# Mutations in a minibinder against an Actinomycetes cysteine methyltransferase

The binder covers a mixed surface on its target, a cysteine methyltransferase from Actinomycetes: an arginine-bearing helix, a nonpolar patch rich in proline and leucine, and loops carrying both kinds of charge. All structures and binding effects described here are predicted by computation, and none has been measured in a laboratory.

Target sequence: MDDLTVERVLRTVEVIPPGRVASYGQVGDVCGLGARQVGRIMSQWGSGVPWWRVTSADGDLPVPLVARARVRWDEEGIELKPNGRGCRMRRYRADHGQLSADAERVWADLPEHENPPEGADPPEQPAPAPAPDA

Starting binder sequence: SNYFFEWYFVMLDLRDYLLEELGLDEESEEYEKVSNAFKDIINKTMLRMLKEGILEEPFEDED

Predicted starting complex, target first:
């Protein structure tokens, strides 16, 4: 896993709004990764980002993490489900389109995320010099 | 290396596969019961693996 891929995931998690959650699969969809790859990144580098805002598709966290996440969820107004495993994803899910847009924005100052240096449109693309002023 | 979340997701995929094989209605009480029982097994297994040193809890030093 290269450093740029890790940074994209971490920045995506950082822009999940307080009081909202995203699934590992949702973060993966934004970053072009699978949920397992996101989980690996979170295990190794996720201590410094709001990891409590990333859950399973059901809104669950592994039980060892729930008590620690609960501290942050109380501050952010995320209620624990009655079964104690996590939060209600339907209630707290971050909007996917907004998360994608926010991720793209915070990636824009990464050295390699700007336009590909050579105008690297896919081959055969009639797509031109992009309109850089949009 | 720490594969805590990779293991967790493999187990959740297994749960999804089981629910599909059983053909239960996703809105049924039976679906929810089987799903919850499997989640309990996953979490108990993770706690044992943490206690035995097979897995490491991520996000150390957060406390």
């Amino acid at each position: 896993m290269d450093d740029l891929t890790v940074e994209r995931v971490l920045r995506t998690v950082e822009v999940i709004p307080p009081g909202r959650v995203a699934s590992y699969g949702q973060v993966g969809d934004v970053c072009g990764l699978g949920a397992r790859q996101v989980g690996r990144i979170m295990s190794q580098w996720g201590s410094g980002v709001p990891w409590w805002r990333v859950t399973s598709a059901d809104g669950d966290l592994p039980v060892p993490l729930v008590a620690r996440a609960r501290v942050r969820w109380d501050e952010e107004g995320i209620e624990l489900k009655p079964n104690g495993r996590g939060c209600r994803m339907r209630r707290y899910r971050a909007d996917h389109g907004q998360l994608s847009a926010d991720a793209e924005r915070v990636w824009a100052d990464l050295p390699e995320h700007e336009n590909p240096p050579e105008g690297a449109d896919p081959p055969e693309q009639p797509a031109p010099a992009p309109a850089p002023d949009a | 290396s720490n594969y805590f979340f990779e293991w967790y997701f493999v187990m959740l995929d297994l749960r999804d596969y089981l629910l599909e094989e059983l053909g239960l209605d996703e809105e049924s009480e039976e679906y929810e019961k089987v799903s919850n029982a499997f989640k309990d097994i996953i979490n108990k297994t993770m706690l044992r693996m943490l206690k035995e040193g097979i897995l490491e809890e991520p996000f150390e030093d957060e406390d």

The binder has 63 residues. Its helix 1 lies against target Y24, R36, S43 and P62, helix 2 runs past target R85 and P64, and the tail reaches target S47 and R68. Each trial is made from and compared with the template, meaning the best design so far. The starting binder is the first template.

## Trial 1: F5N and Y8W

With F5N and Y8W, both in helix 1, the modelled interface deteriorates. Binder F5 rests against target Y24, G39, S43, P62 and L65, whereas asparagine only touches S43 and hydrogen-bonds to the G39 backbone. Binder W8 keeps the tyrosine's contact with target P62 and adds L61. Lost nonpolar packing at position 5 is a plausible cause, but either mutation could contribute.

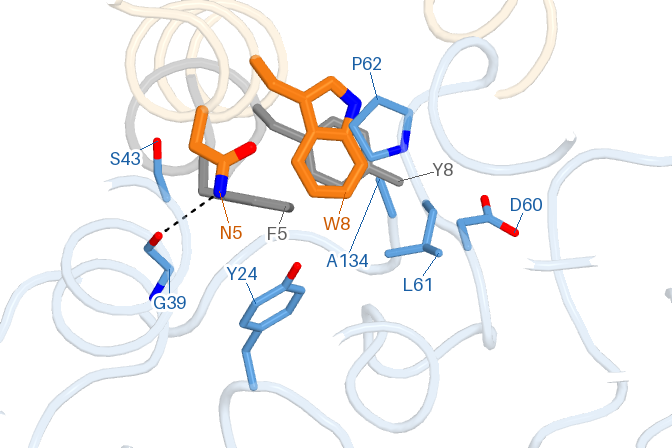
F5N and Y8W near target Y24, G39, S43, L61 and P62, with old side chains gray, new ones orange and target residues blue. Dashes in these pictures mark polar contacts in a single prediction; some don't hold up in repeat predictions, and the text doesn't count them.

## Trial 2: F5N and W7F

Pairing F5N with W7F, also in helix 1, makes the modelled interface deteriorate sharply. Binder W7 has no consistent target contact in the template, so removal of the well-packed F5 ring is the more obvious suspect. The variant cannot be placed reliably on the target, which leaves its contacts unknown.

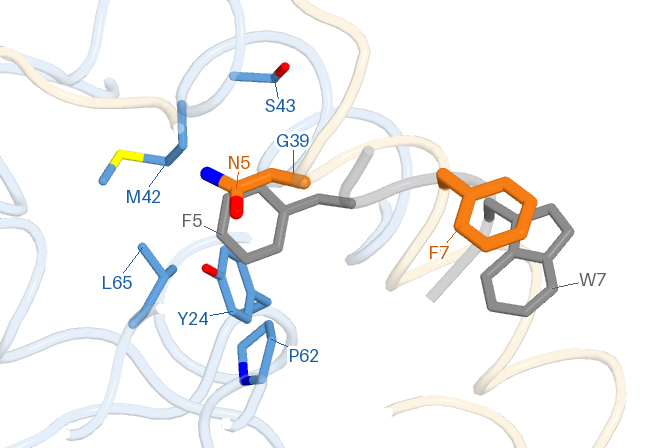
F5N and W7F, shown with target Y24, M42, S43, P62 and L65.

## Trial 3: F5W and D63Q

The modelled interface deteriorates when F5W is combined with the tail mutation D63Q. Tryptophan may be too bulky for the space between target Y24 and L65, and neutral glutamine cannot replace the salt bridge from binder D63 to target R68. The binder's position is too uncertain to check either idea.

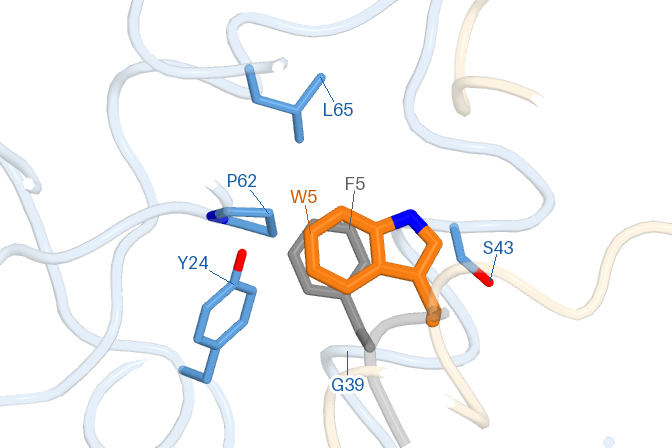
F5W among target Y24, G39, S43, P62 and L65.

## Trial 4: F9L

F9L, in helix 1, improves the modelled interface greatly. Leucine retains the phenylalanine's contacts with target Y24 and R36 and gives up A35. Nearby, binder F4 gains a backbone hydrogen bond to target S43 and a contact with P64, and binder F5 reaches target M42, although binder E57 leaves target L65. A smaller nonpolar side chain may let the helix settle more closely. The F9L design becomes the template.

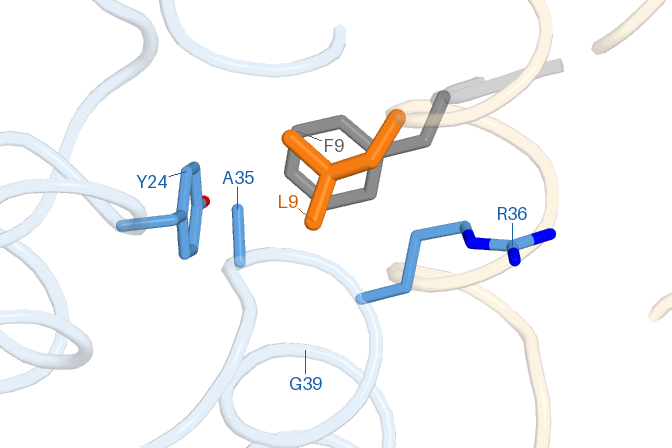
F9L beside target Y24, A35, R36 and G39.

## Trial 5: F5Y

After F5Y, the modelled interface is essentially unchanged. Tyrosine loses target P62 but still lies against Y24, G39, M42, S43 and L65, and the backbone hydrogen bond to S43 survives. The site appears to accept a six-membered aromatic ring with or without a hydroxyl. The template keeps F5.

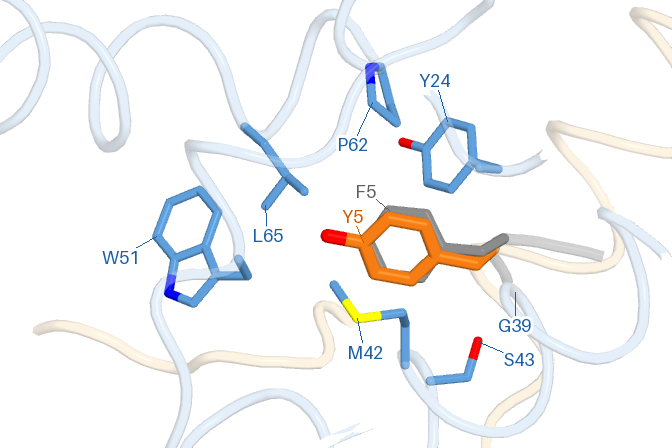
F5Y surrounded by target Y24, M42, S43, W51, P62 and L65.

## Trial 6: E6W and L9I

Under E6W and L9I, both in helix 1, the modelled interface deteriorates severely. Binder E6 grazes the target helix bearing R36 and R40, while tryptophan finds no lasting partner. Isoleucine only brushes target R36, where leucine sits against both R36 and Y24.

The whole binder shifts: its Y3 engages target P62, P64 and L65, but its F4 loses target S43 and P64, and its F5 loses target Y24. Removing an acid near two arginines, reshaping position 9, or both may be responsible.

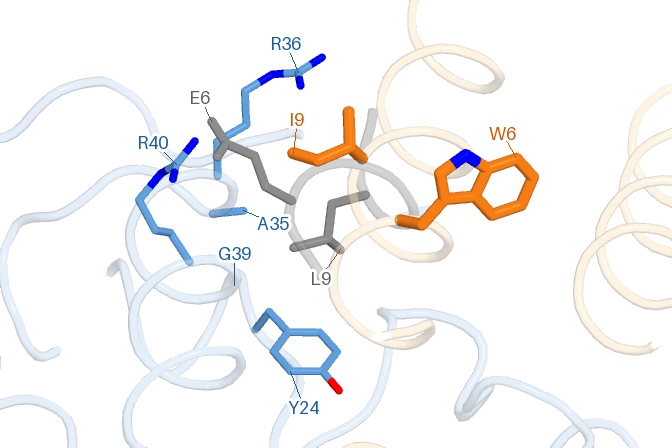
E6W and L9I with target Y24, A35, R36 and R40.

## Trial 7: R15K and E21K

The helix 1 mutations R15K and E21K leave the modelled interface about where it was. The salt bridge from binder R15 to target D58 fades to a glancing lysine contact, and position 21 has no regular target partner in either form. This bridge seems dispensable here. Neither mutation is carried forward.

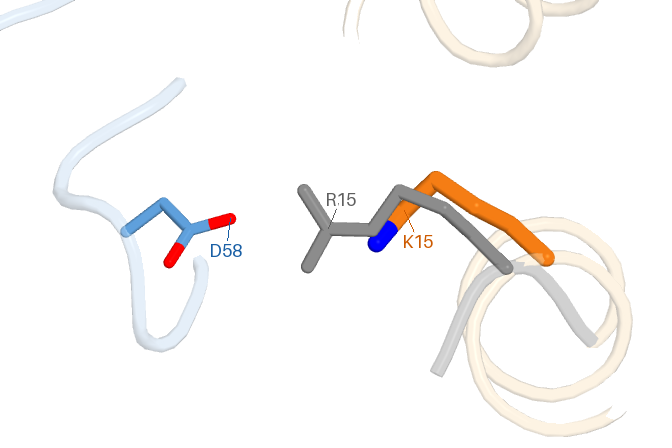
R15K opposite target D58.

## Trial 8: Y8V

Y8V causes the modelled interface to deteriorate steeply. In the template, the tyrosine extends from helix 1 to target L61 and P62. Valine is probably too short to span that gap and is also less suited to a helix, but the variant gives no dependable binding geometry to confirm this.

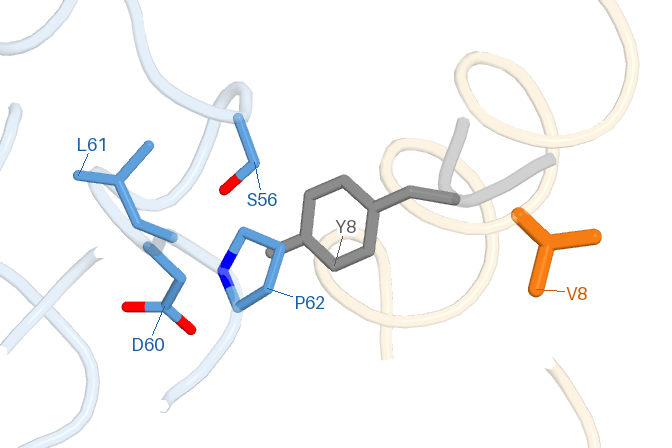
Y8V near target S56, D60, L61 and P62.

## Trial 9: E62D

The modelled interface holds steady with E62D in the tail. Glutamate touches target S47, while aspartate, one carbon shorter and equally charged, makes no persistent contact. That touch apparently contributes little, and the template retains E62.

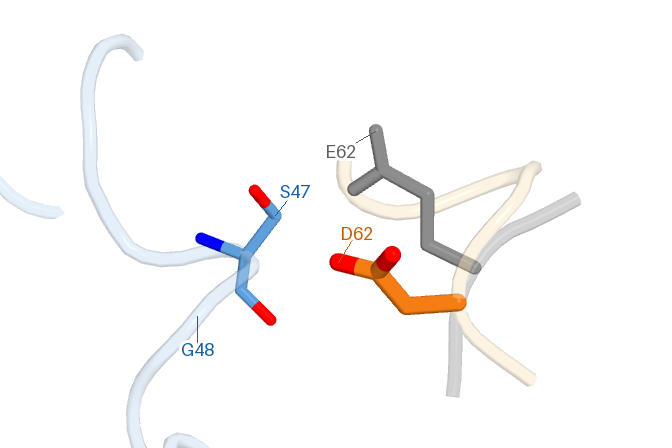
E62D alongside target S47 and G48.

## Trial 10: V10N

When V10N is introduced in helix 1, the modelled interface deteriorates. Asparagine lies against target R36 as valine does and adds a hydrogen bond to it, and binder S1 gains another to target Q44. However, binder F4 loses target P64 and binder Y8 loses target L61. The new hydrogen bonds, which compete with water, may not repay the lost packing.

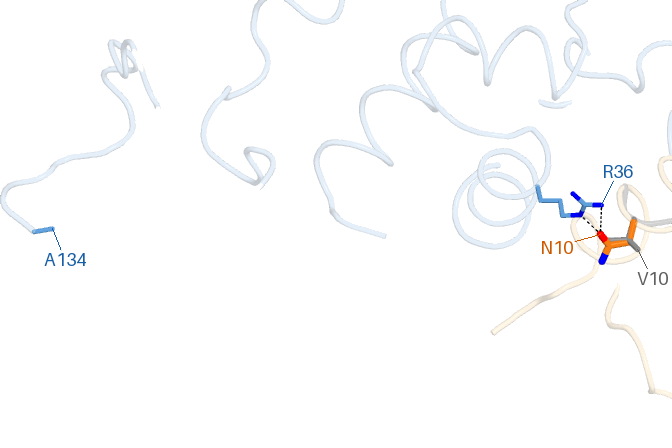
V10N next to target R36.

## Trial 11: L50W and E62H

L50W in helix 2, together with E62H in the tail, brings a large deterioration of the modelled interface. Binder position 50 still meets target P64, and position 62 still meets target S47. Binder M46 loses target P64, perhaps crowded out by the tryptophan, but the contacts do not account for so large an effect.

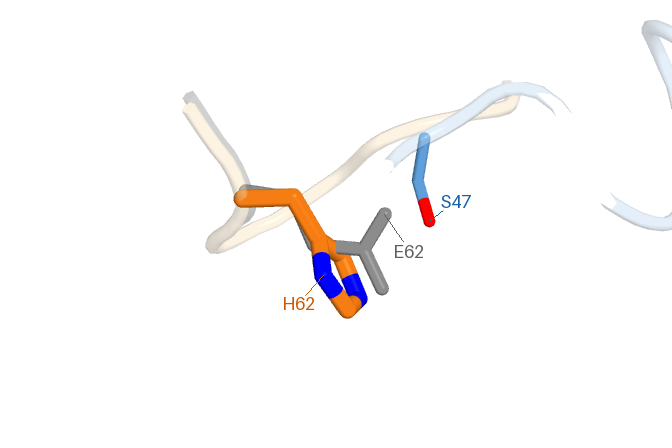
E62H beside target S47.

## Trial 12: K39N

K39N, in helix 2, makes no appreciable difference to the modelled interface. Lysine forms salt bridges with target D58 and D60 but also sits near the positive target K81. Asparagine keeps only the contact with target R85, so lost attraction and relieved repulsion may roughly cancel. K39 stays in the template.

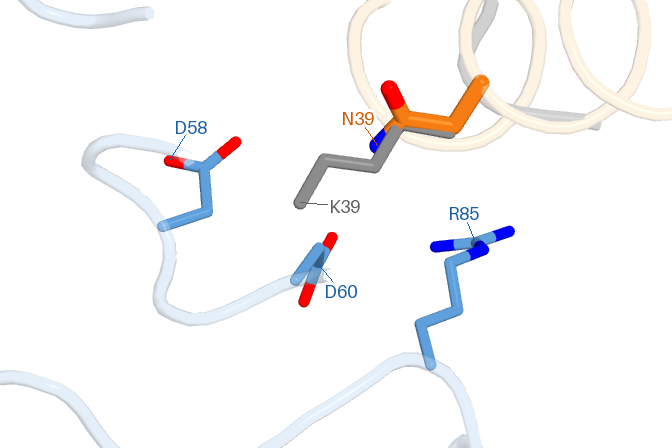
K39N with target D58, D60 and R85.

## Trial 13: L9V and V10D

With L9V and V10D, neighbours in helix 1, the modelled interface improves. Valine at position 9 holds target Y24 and R36 and adds A35. Aspartate at position 10 preserves the contact with target R36 and forms a salt bridge to it.

Binder E6 now also bridges to target R36, binder Y8 reaches target Y24 and binder L12 meets target S56, while binder F4 loses target P64. A compact side chain beside an acid plausibly suits this positively charged helix, though neither mutation is tested alone. Both enter the template.

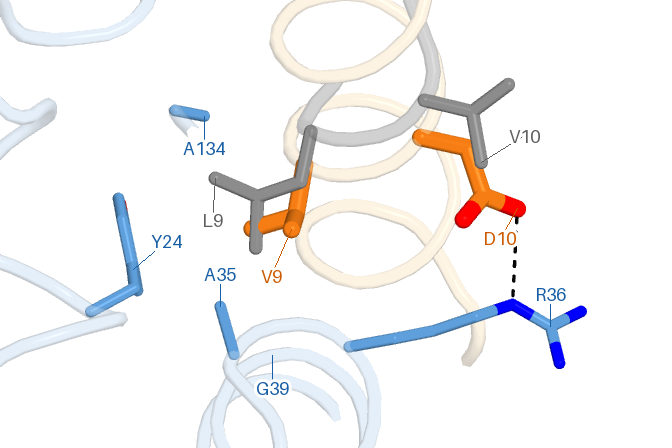
L9V and V10D facing target Y24, A35, R36 and G39.

## Trial 14: Y8W

Y8W alone makes the modelled interface deteriorate. Tryptophan keeps the tyrosine's contacts with target Y24 and P62 and spreads onto S56, D60 and L61, while binder N36 loses its backbone hydrogen bond to target R85. The larger ring may crowd a partly polar loop, so touching more residues need not mean a better fit.

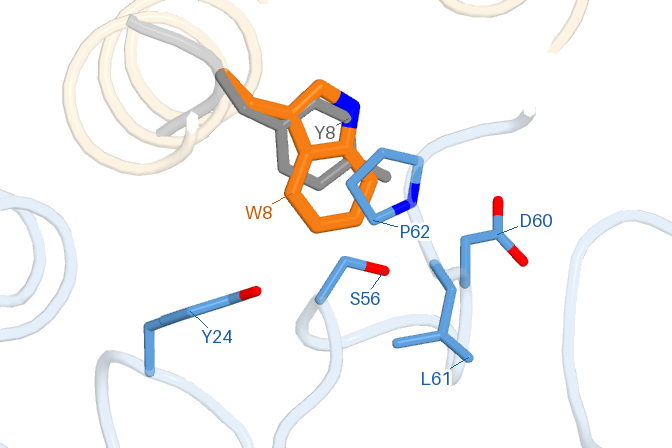
Y8W among target Y24, S56, D60, L61 and P62.

## Trial 15: F5N

The modelled interface deteriorates heavily with F5N as the only mutation. Asparagine stays against target Y24, G39, M42 and S43 and adds hydrogen bonds to Y24 and S43, but it no longer reaches P62 or L65. Binder F4 picks up target P64 and L65, evidently without compensating. The result suggests that small polar groups cannot stand in for the ring's broad nonpolar surface.

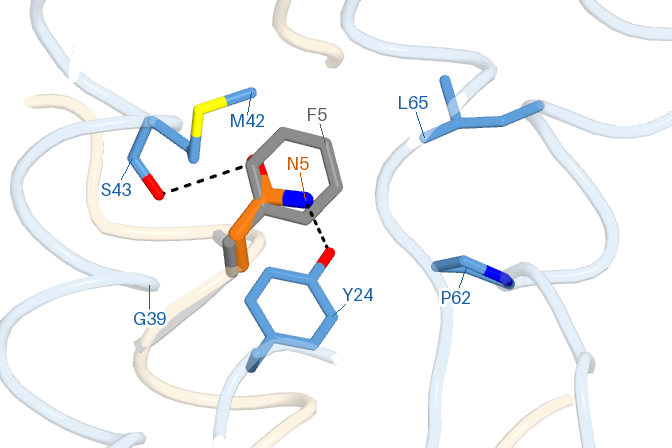
F5N with target Y24, G39, M42, S43, P62 and L65.

## Trial 16: L12R

Following L12R in helix 1, the modelled interface deteriorates. Leucine simply touches target S56, whereas arginine hydrogen-bonds to it and forms salt bridges with target D58 and D60. Binder F4 and Y8 gain contacts too, but binder N36 loses its backbone hydrogen bond to target R85. The contacts do not readily explain the outcome. One possibility is the cost of adding positive charge where binder R15 and K39 already pair with these acids.

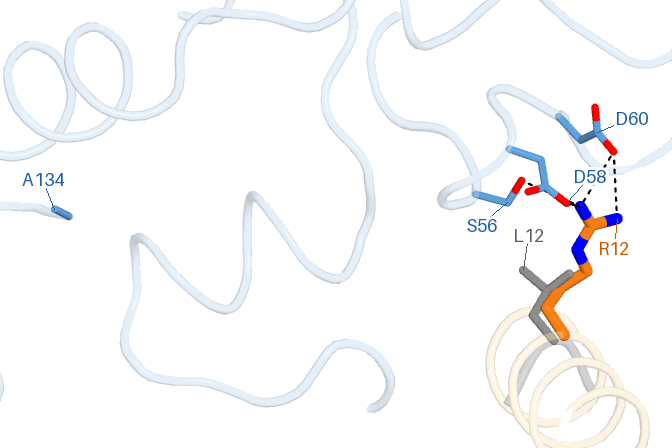
L12R near target S56, D58 and D60.

## Trial 17: F5N and S35D

Combining F5N with S35D in helix 2 leads the modelled interface to deteriorate. Asparagine retains target G39, M42 and the backbone hydrogen bond to S43, but loses Y24, P62 and L65. Binder S35 has no stable target contact, and aspartate there brings a negative charge close to target D58. Lost packing probably matters, and repulsion may too, although S35D is not tested separately.

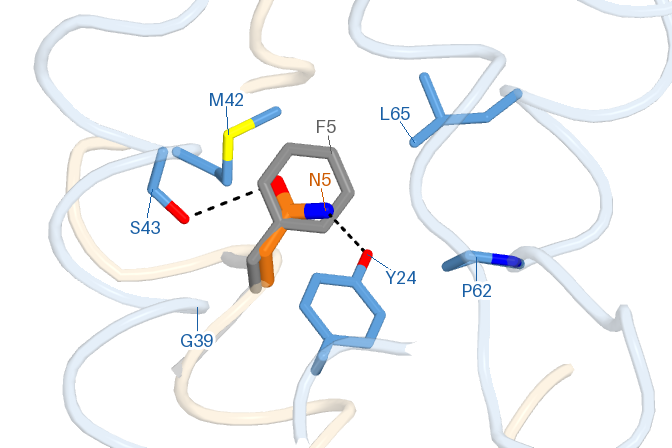
F5N shown against target Y24, G39, M42, S43, P62 and L65.

## The resulting design

The best design overall is that of trial 13. It differs from the starting binder by F9V and V10D, and its modelled interface is greatly improved and confidently predicted.

Final binder sequence: SNYFFEWYVDMLDLRDYLLEELGLDEESEEYEKVSNAFKDIINKTMLRMLKEGILEEPFEDED

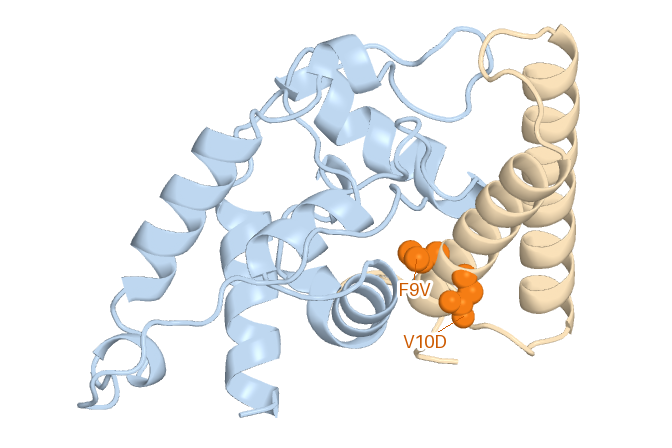
The whole final complex, with the target pale blue, the binder pale orange and the side chains from F9V and V10D as orange spheres.

## What this target wants from a binder

The predictions favor an interface built on binder helix 1, with aromatic rings at positions 5 and 8. Phenylalanine or tyrosine at position 5 covers target Y24, G39, M42, S43 and L65, and every variant with asparagine there fares worse. At position 8, tyrosine against target Y24 and P62 is preferred to both the smaller valine and the larger tryptophan.

Near target R36, the predictions favor a modest nonpolar side chain at binder position 9, either leucine or valine paired with D10. Acids at binder positions 6 and 10 complement target R36 and R40, while asparagine at 10 and the E6W and L9I pair are disfavored.

Further out, the best model sets binder M46, L47 and L50 against target P64, binder N36 and D40 against target R85, and the tail against target W51 and R68. The charged contacts of binder R15 and K39 appear replaceable. Arginine at position 12 and the L50W and E62H pair are best avoided. Overall, the predictions favor side chains of fitting size over extra bulk, and added polar contacts alone do not ensure a better interface.